# Mutating a minibinder against a putative transcriptional regulator

The surface covered by the binder in this study lay on a putative transcriptional regulator from Desulfovibrionaceae. It comprised a C-terminal helix, rich in leucine and isoleucine and edged with charged side chains, and a patch of shorter helices and a loop bearing aromatic, polar and basic groups.

Target sequence: MTDEQLYKIGEVARLLDVNSSVLRYWETEFPRLTPVRTEGGQRLYTPAHLVLLKEIKRLLYDEKRTIQGARQALEAQFPAQPGSTELTSPPGLHQTDPHRDLLLEITAELRAIRRLLEDE

The binder was a 69-residue miniprotein with two helices.

Starting sequence: DNDDDDDDDDRSREIAALIEIIEPMIPEIRALVKRKKRKANDDSARELLEAIEAKLNQIQETVSDIKAS

Structure prediction before any mutation:
């Protein structure tokens, strides 16, 4: 609500070159993206959210990861605990079953599309 | 057809459950798109609805491929 570098969902969509529906969907799938809400229910995003959103976009679109893969990579890049305790596993991507990953991505995309259509 | 193992079949059952969730969503969303396309008056709404329809086609193909494998 103030001028403290808060962005409306439409502005973020334009800055990241993604649909607002995609941002609403990412909000439900990435807990760290919970926006600040006005009394009217408008989503406001902080600069910290923009950093996370840019990284999520890169992981999903450039690296073509699933939502779960992007969450794991995001945790590796912005860990809450920089202890690195789980790294006895091979580095890189913990890609699970590719069919499961595709179906989860499809479910998420369908849920985002349905929300978009029902909102309008 | 009762003799499924619990250990190995958990992934197969999860995949089947996801497909069961996805399959009815596709025609539901197609119906929403069709209704919205009848009411679309501007280019932005039309472009979005066409993009969604194309995405639904891609999703249907992917689900069919997974079921076939």
């Amino acid at each position: 609500m103030t001028d403290e570098q808060l962005y409306k969902i439409g502005e973020v969509a334009r800055l990241l070159d993604v649909n607002s529906s995609v941002l609403r969907y990412w909000e439900t799938e990435f807990p760290r993206l919970t926006p600040v809400r006005t009394e009217g229910g408008q989503r406001l995003y902080t600069p910290a959210h923009l950093v996370l959103l840019k990284e999520i976009k890169r992981l999903l679109y450039d690296e073509k990861r699933t939502i779960q893969g992007a969450r794991q990579a995001l945790e590796a890049q912005f860990p809450a605990q920089p202890g690195s305790t789980e790294l006895t596993s091979p580095p890189g991507l913990h890609q699970t079953d590719p069919h499961r990953d595709l179906l989860l991505e499809i479910t998420a995309e369908l849920r985002a599309i349905r929300r978009l259509l029902e909102d309008e | 057809d009762n003799d499924d193992d619990d250990d190995d079949d958990d992934r197969s059952r999860e995949i089947a459950a996801l497909i069961e969730i996805i399959e009815p969503m596709i025609p539901e969303i197609r119906a929403l798109v069709k209704r919205k396309k009848r009411k679309a008056n501007d280019d932005s709404a039309r472009e979005l609805l066409e993009a969604i329809e194309a995405k639904l086609n891609q999703i249907q193909e992917t689900v069919s491929d997974i079921k076939a494998s």

All structures and binding effects described here were model predictions, and experiments might show something different. Each variant was made from the running best, initially the starting design, and compared with it. Mutations always refer to the binder.

## 1. A45R

With A45R in helix 2, predicted binding was about the same. The starting design could not be placed reliably on the target, so Ala45 offered no contacts for comparison. The new arginine formed a salt bridge with target Glu120, but this pairing, at the presumably mobile end of the target chain, brought no clear benefit. The mutation was not kept.

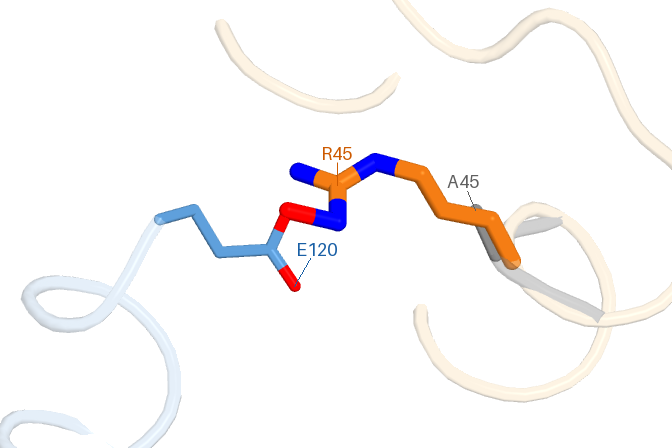
A45R near target Glu120, with the old binder laid onto the new pose, the old side chain in gray, the new one in orange and the target residue in blue. In every panel, a dashed line is a polar contact in that particular model; the text follows the consensus of the predictions, so the two can differ.

## 2. D1N

D1N also left predicted binding essentially unchanged. It removed a negative charge from the binder's N-terminal loop, where Asn1 found no lasting partner on the target. The starting design remained the running best.

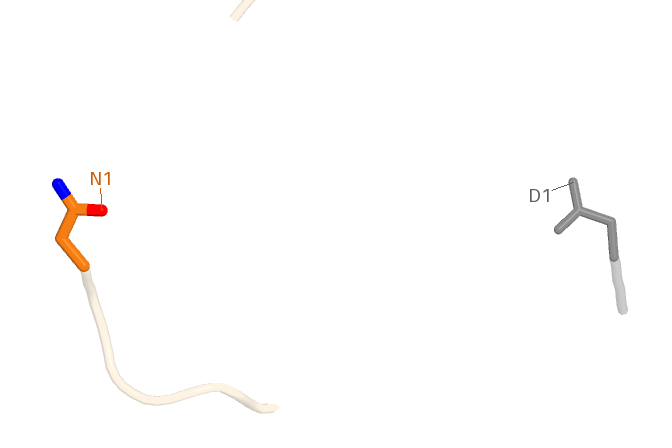
D1N, with the old binder laid onto the new pose and no target residue near enough to draw.

## 3. A51G and K55R

The variant combining A51G and K55R in helix 2 was predicted to bind much more tightly. A defined pose emerged, in which binder Gly51 lightly brushed target Ser21, Val22 and Tyr25. Binder Arg55 lay against target Tyr25, hydrogen-bonded to the backbone of target Arg65 and formed a salt bridge with target Glu109.

Glycine may have let the helix approach closely, while arginine's broad guanidinium group could link the target's polar patch to its C-terminal helix. Because the mutations came together, neither could take sole credit. Both entered the running best.

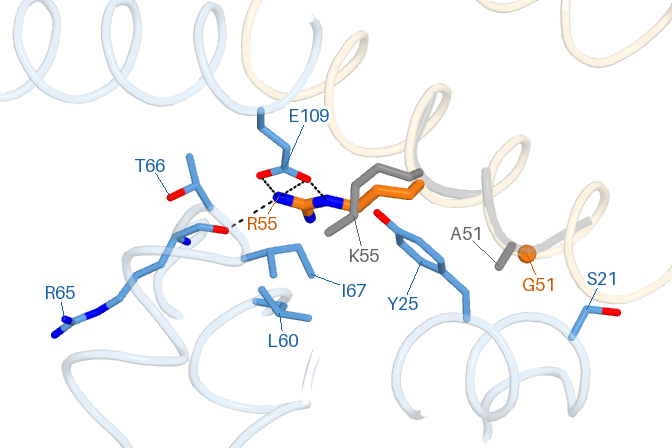
K55R and A51G among target Ser21, Tyr25, Arg65 and Glu109, with the old binder laid onto the new pose.

## 4. Q58E

Q58E, in helix 2, gave a variant predicted to bind much more weakly. Binder Gln58 had rested against target Tyr61 and hydrogen-bonded to the backbone of target Leu60, whereas Glu58 held neither contact. An amide can donate a hydrogen bond to a backbone carbonyl and a carboxylate cannot, which probably explained the loss. Glutamine was retained.

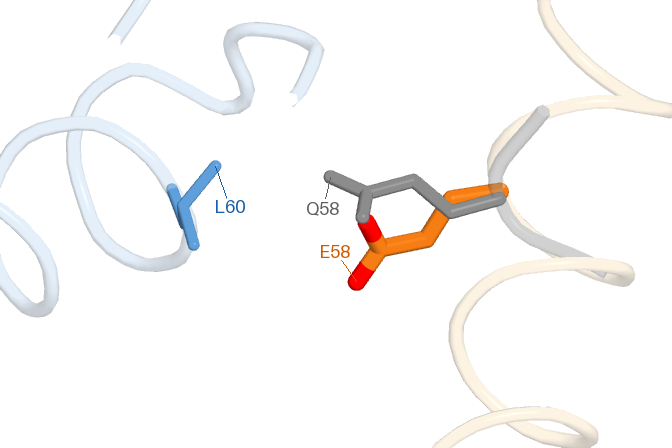
Q58E beside target Leu60, with the old binder laid onto the new pose.

## 5. L48Y and A54Y

Introducing L48Y and A54Y into helix 2 greatly weakened predicted binding. Binder Leu48 had leaned on target Tyr25, but Tyr48 met target Val22 instead. Binder Ala54 had grazed that valine, while Tyr54 made no persistent contact. The larger rings may have displaced the helix, although their separate effects were unknown. Neither was kept.

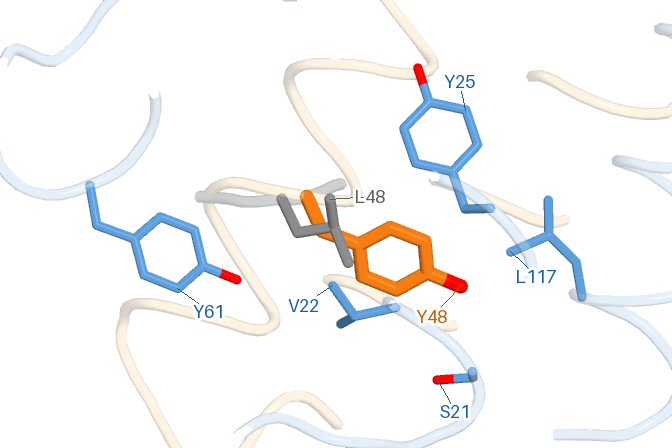
L48Y near target Ser21, Val22, Tyr25, Tyr61 and Leu117, with the old binder laid onto the new pose.

## 6. E47Q

The E47Q variant was predicted to bind far more weakly and was discarded. Glu47, in binder helix 2, had hydrogen-bonded to target Ser20, nestled against target Ser21 and Arg24, and formed a salt bridge with that arginine. Gln47 maintained none of these contacts. Since the two side chains are similar in size, the carboxylate itself appeared to matter.

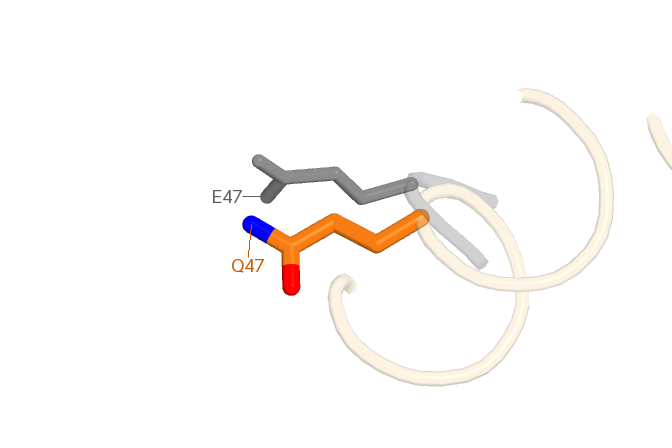
E47Q, with the old binder laid onto the new pose and no target residue within drawing range.

## 7. D8A

Predicted binding became much weaker with D8A in helix 1. Neither Asp8 nor Ala8 engaged the target consistently, so local contacts did not explain the result. Farther away, binder Ser44 lost its hydrogen bond to target Arg24, and binder Ile59 replaced Val63 against target Ile106. The running best kept Asp8.

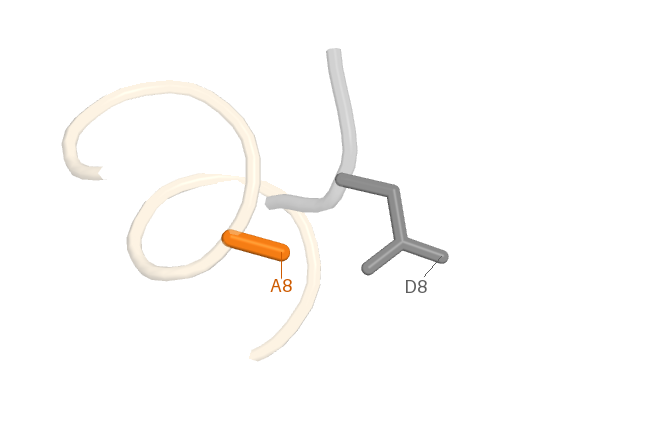
D8A, with no target residue close enough to be shown.

## 8. E47P

With E47P, the binder was predicted to bind much more weakly. Proline gave up the glutamate's contacts with target Ser20, Ser21 and Arg24. Lacking a backbone amide hydrogen, it may also have distorted helix 2, although variant 6 suggested that losing the carboxylate was costly enough. The mutation was dropped.

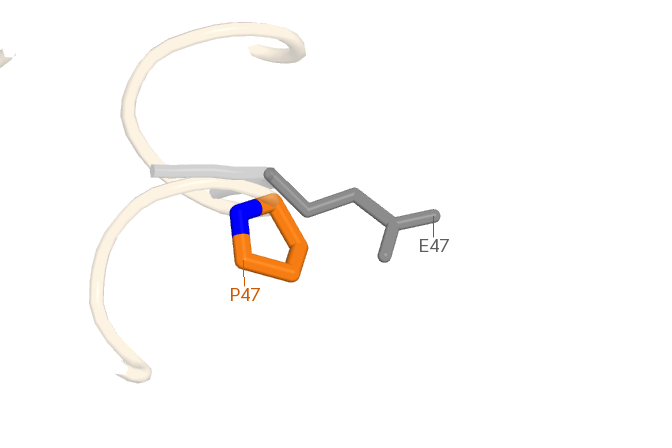
E47P, with the old binder laid onto the new pose and no target residue close enough to appear.

## 9. G51S

G51S caused a large fall in predicted binding strength and was not adopted. Binder Ser51 did not sustain glycine's light contacts with target Ser21, Val22 and Tyr25, and binder Ile52 picked up contacts with target Ile113 and Leu117. This variant isolated position 51 and suggested that even a small side chain there could push helix 2 out of place.

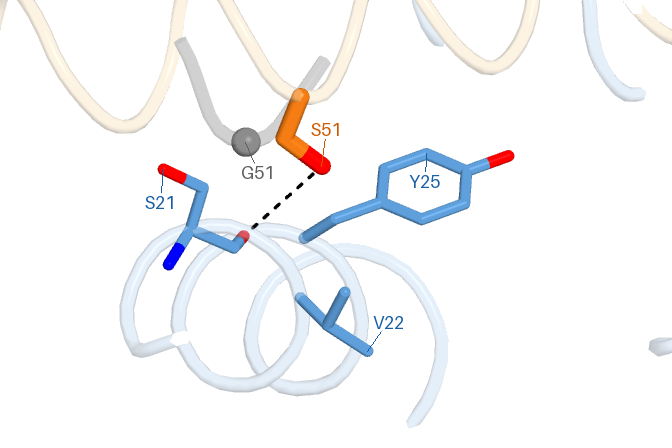
G51S beside target Ser21, Val22 and Tyr25.

## 10. G51E and R55K

Together, G51E and R55K yielded a variant predicted to bind far more weakly. It could no longer be positioned reliably on the target. Glutamate may have crowded target Ser21, Val22 and Tyr25, and lysine may have failed to reproduce arginine's links to target Tyr25, Arg65 and Glu109. These effects could not be separated, and both mutations were rejected.

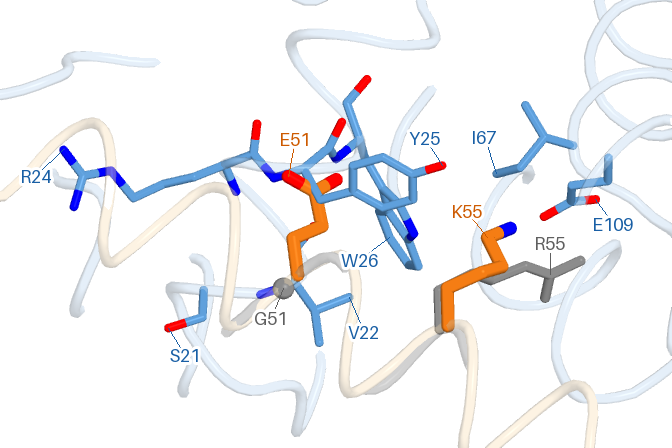
R55K and G51E near target Ser21, Val22, Tyr25 and Glu109, with the variant laid onto the earlier design's pose.

## 11. E47A

Shortening a side chain through E47A made predicted binding much weaker. Alanine lost the contacts with target Ser20, Ser21 and Arg24, and neighboring binder Leu48 parted from target Tyr25. Because alanine favors helices, missing polar interactions were a likelier cause than a damaged backbone. Glu47 stayed.

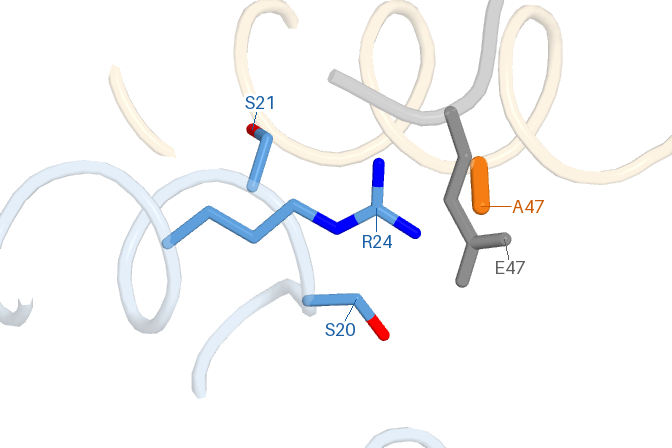
E47A beside target Ser20, Ser21 and Arg24.

## 12. E28R and R55K

The variant carrying E28R and R55K was predicted to bind much more weakly, and its placement was uncertain. Glu28, in binder helix 1, had only skimmed target Arg114, where an arginine might have been repelled. Both returns to Lys55 had now coincided with loss of a defined pose, consistent with a role for binder Arg55, but each had included another mutation. The running best was unchanged.

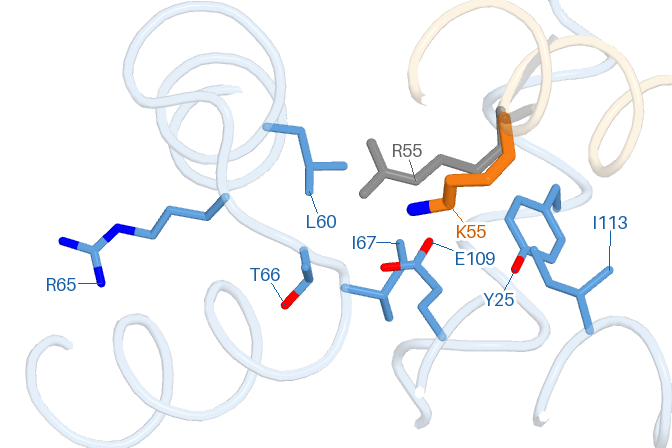
R55K among target Tyr25, Arg65, Glu109 and Ile113, with the variant laid onto the earlier design's pose.

## 13. I52R

I52R, in helix 2, sharply weakened predicted binding. Binder Ile52 had pressed against target Tyr25, whereas Arg52 made only glancing contact with target Ile113 and Leu116. A long, charged side chain was probably ill suited to these largely nonpolar surroundings. Isoleucine was retained.

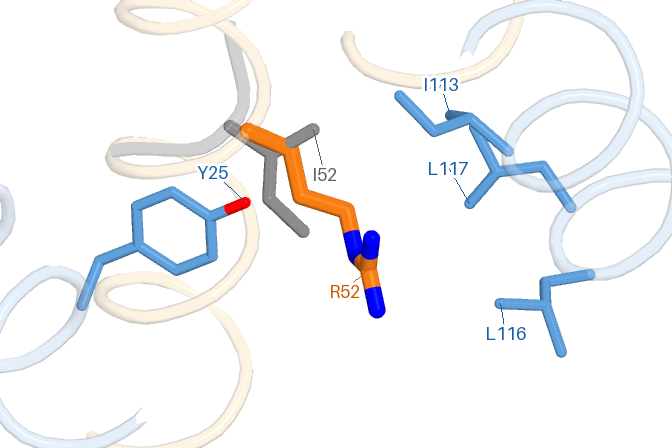
I52R among target Tyr25, Ile113, Leu116 and Leu117.

## 14. E14A

After E14A in helix 1, the binder was predicted to bind far more weakly. Binder Glu14 had lain alongside target Arg100 and formed a salt bridge with it, and alanine did neither. Binder Ile26 and Val33 also lost their respective contacts with target Leu110 and Leu117, suggesting that the charge pair had helped align the helices. The mutation was not kept.

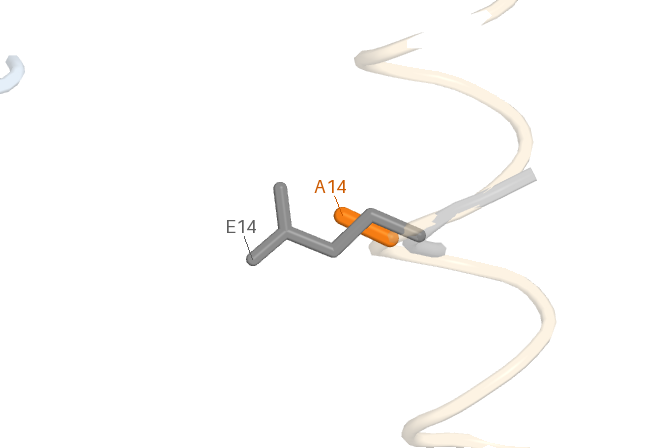
E14A, with the old binder laid onto the new pose and no target residue near enough to show.

## 15. I22A

The I22A variant was predicted to bind more tightly and became the running best. Ile22, in binder helix 1, had sat against target Leu103 and Ile106, while Ala22 only brushed target Ile106, Thr107 and Leu110. Binder Ile15 meanwhile gained contact with target His99. The smaller side chain may have let the helices settle together, trading local contact for a better overall fit.

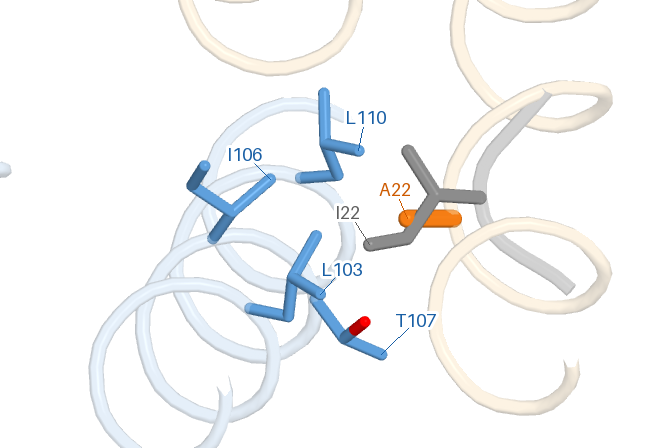
I22A among target Leu103, Ile106, Thr107 and Leu110.

## 16. E61P

E61P, in helix 2, led to much weaker predicted binding. The salt bridge from binder Glu61 to target Lys64 disappeared, and proline supplied no replacement. Binder Ile52 and Arg55 also came away from target Tyr25. Lost charge, a distorted helix or both could have been responsible, and the variant was set aside.

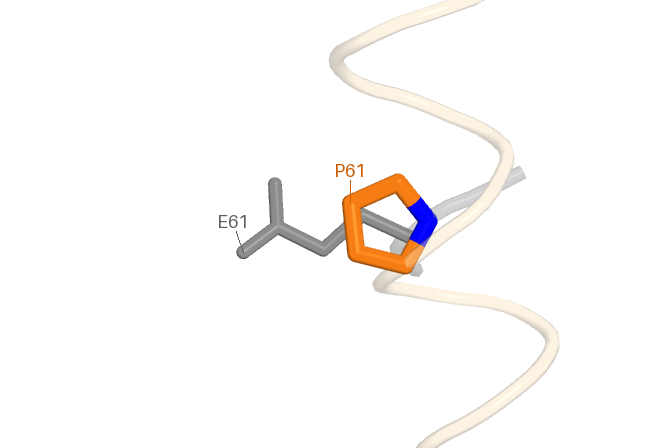
E61P, with the old binder laid onto the new pose and no target residue close enough to draw.

## 17. S69G

S69G made little difference to predicted binding. Ser69, in the binder's terminal loop, had made marginal contact with target His99, which glycine did not maintain. Binder Lys36 gained contact with target Glu120 without evident benefit. The binder's last residue seemed to contribute little, and serine remained.

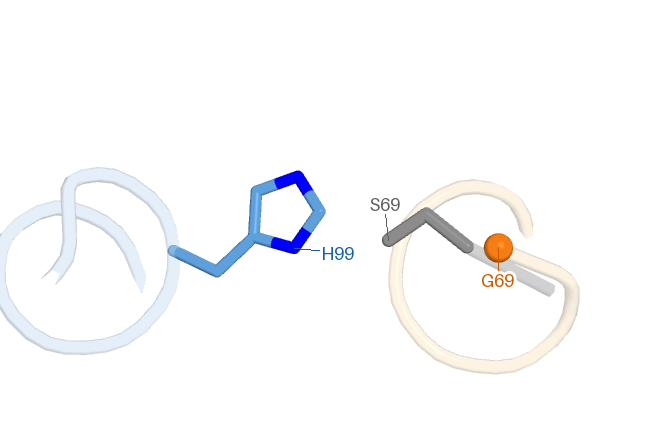
S69G near target His99.

## 18. E14W and G51Q

With E14W and G51Q together, the binder was predicted to bind much more weakly. Binder Trp14 still lay against target Arg100 but could not form the salt bridge. Binder Gln51 hydrogen-bonded to target Tyr61, replacing glycine's light contacts with target Ser21, Val22 and Tyr25, while binder Arg55 separated from target Tyr25. The new hydrogen bond thus seemed to belong to a shifted, less favorable arrangement. Neither mutation could be blamed alone, and neither was kept.

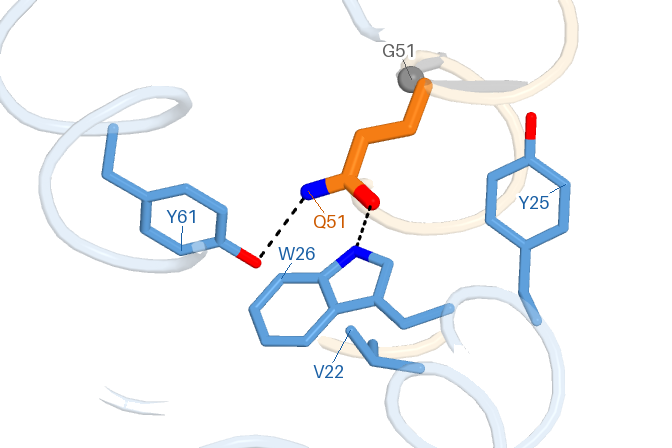
G51Q among target Val22, Tyr25, Trp26 and Tyr61, with the old binder laid onto the new pose.

## 19. S44D

S44D, in helix 2, produced a variant predicted to bind more tightly, and it was carried forward. Binder Ser44 had by this stage only grazed target Arg24, and Asp44 did likewise, while binder Glu47 lost its salt bridge to that arginine. The contacts therefore did not explain the gain, although extra negative charge near the arginine may have helped.

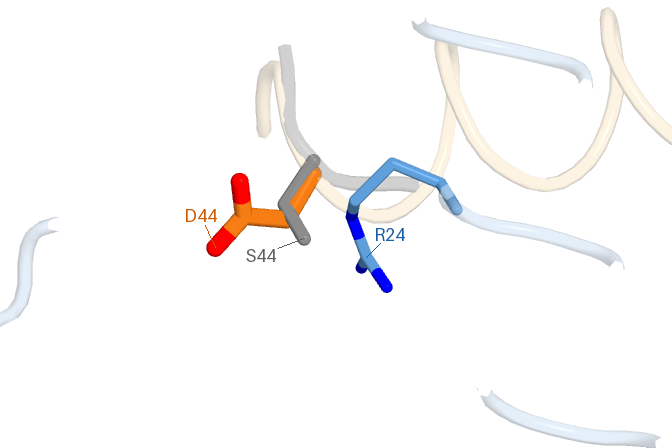
S44D beside target Arg24.

## The resulting design

The overall best design carried I22A, S44D, A51G and K55R. It was predicted to bind much more tightly than the starting design, and its interface was modelled with confidence.

Final sequence: DNDDDDDDDDRSREIAALIEIAEPMIPEIRALVKRKKRKANDDDARELLEGIEARLNQIQETVSDIKAS

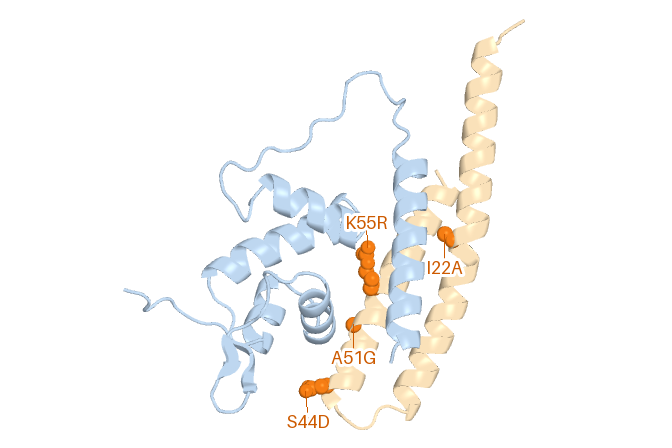
The whole final complex, with the target in pale blue, the binder in pale orange and side chains that differ from the start as orange spheres.

## What the target wanted from a binder

Along the target's C-terminal helix, the predictions favored a long nonpolar face. Binder helix 1 supplied Ile15, Leu18, Ile19, Met25, Ile26, Ile29, Leu32 and Val33, covering a stripe that included target Leu103, Leu110 and Leu117. Helix 2 added Ile59, Thr62, Val63 and Ile66. These positions were never mutated, so their roles rested on the modelled structure. Polar contacts flanked the stripe, with binder Glu14 pairing with target Arg100 and binder Lys36 hydrogen-bonding to the backbone of target Leu117. Within it, alanine was preferred to isoleucine at binder position 22.

Around target Tyr25, the predictions favored glycine at binder position 51, aliphatic side chains at 48 and 52, and arginine at 55, although 48 and 55 were never changed alone. They also favored acidic residues at binder positions 44 and 47 near target Arg24, and a hydrogen-bond donor at 58 for the backbone of target Leu60. Binder Asp65 paired with target Lys64 in the final model.

The predictions disfavored added bulk at binder position 51, arginine at 52, paired tyrosines at 48 and 54, a carboxylate at 58, and replacement of the glutamates at 14 and 47. Proline at either tested position in helix 2 was also costly, as was alanine at position 8, for reasons the contacts left unclear.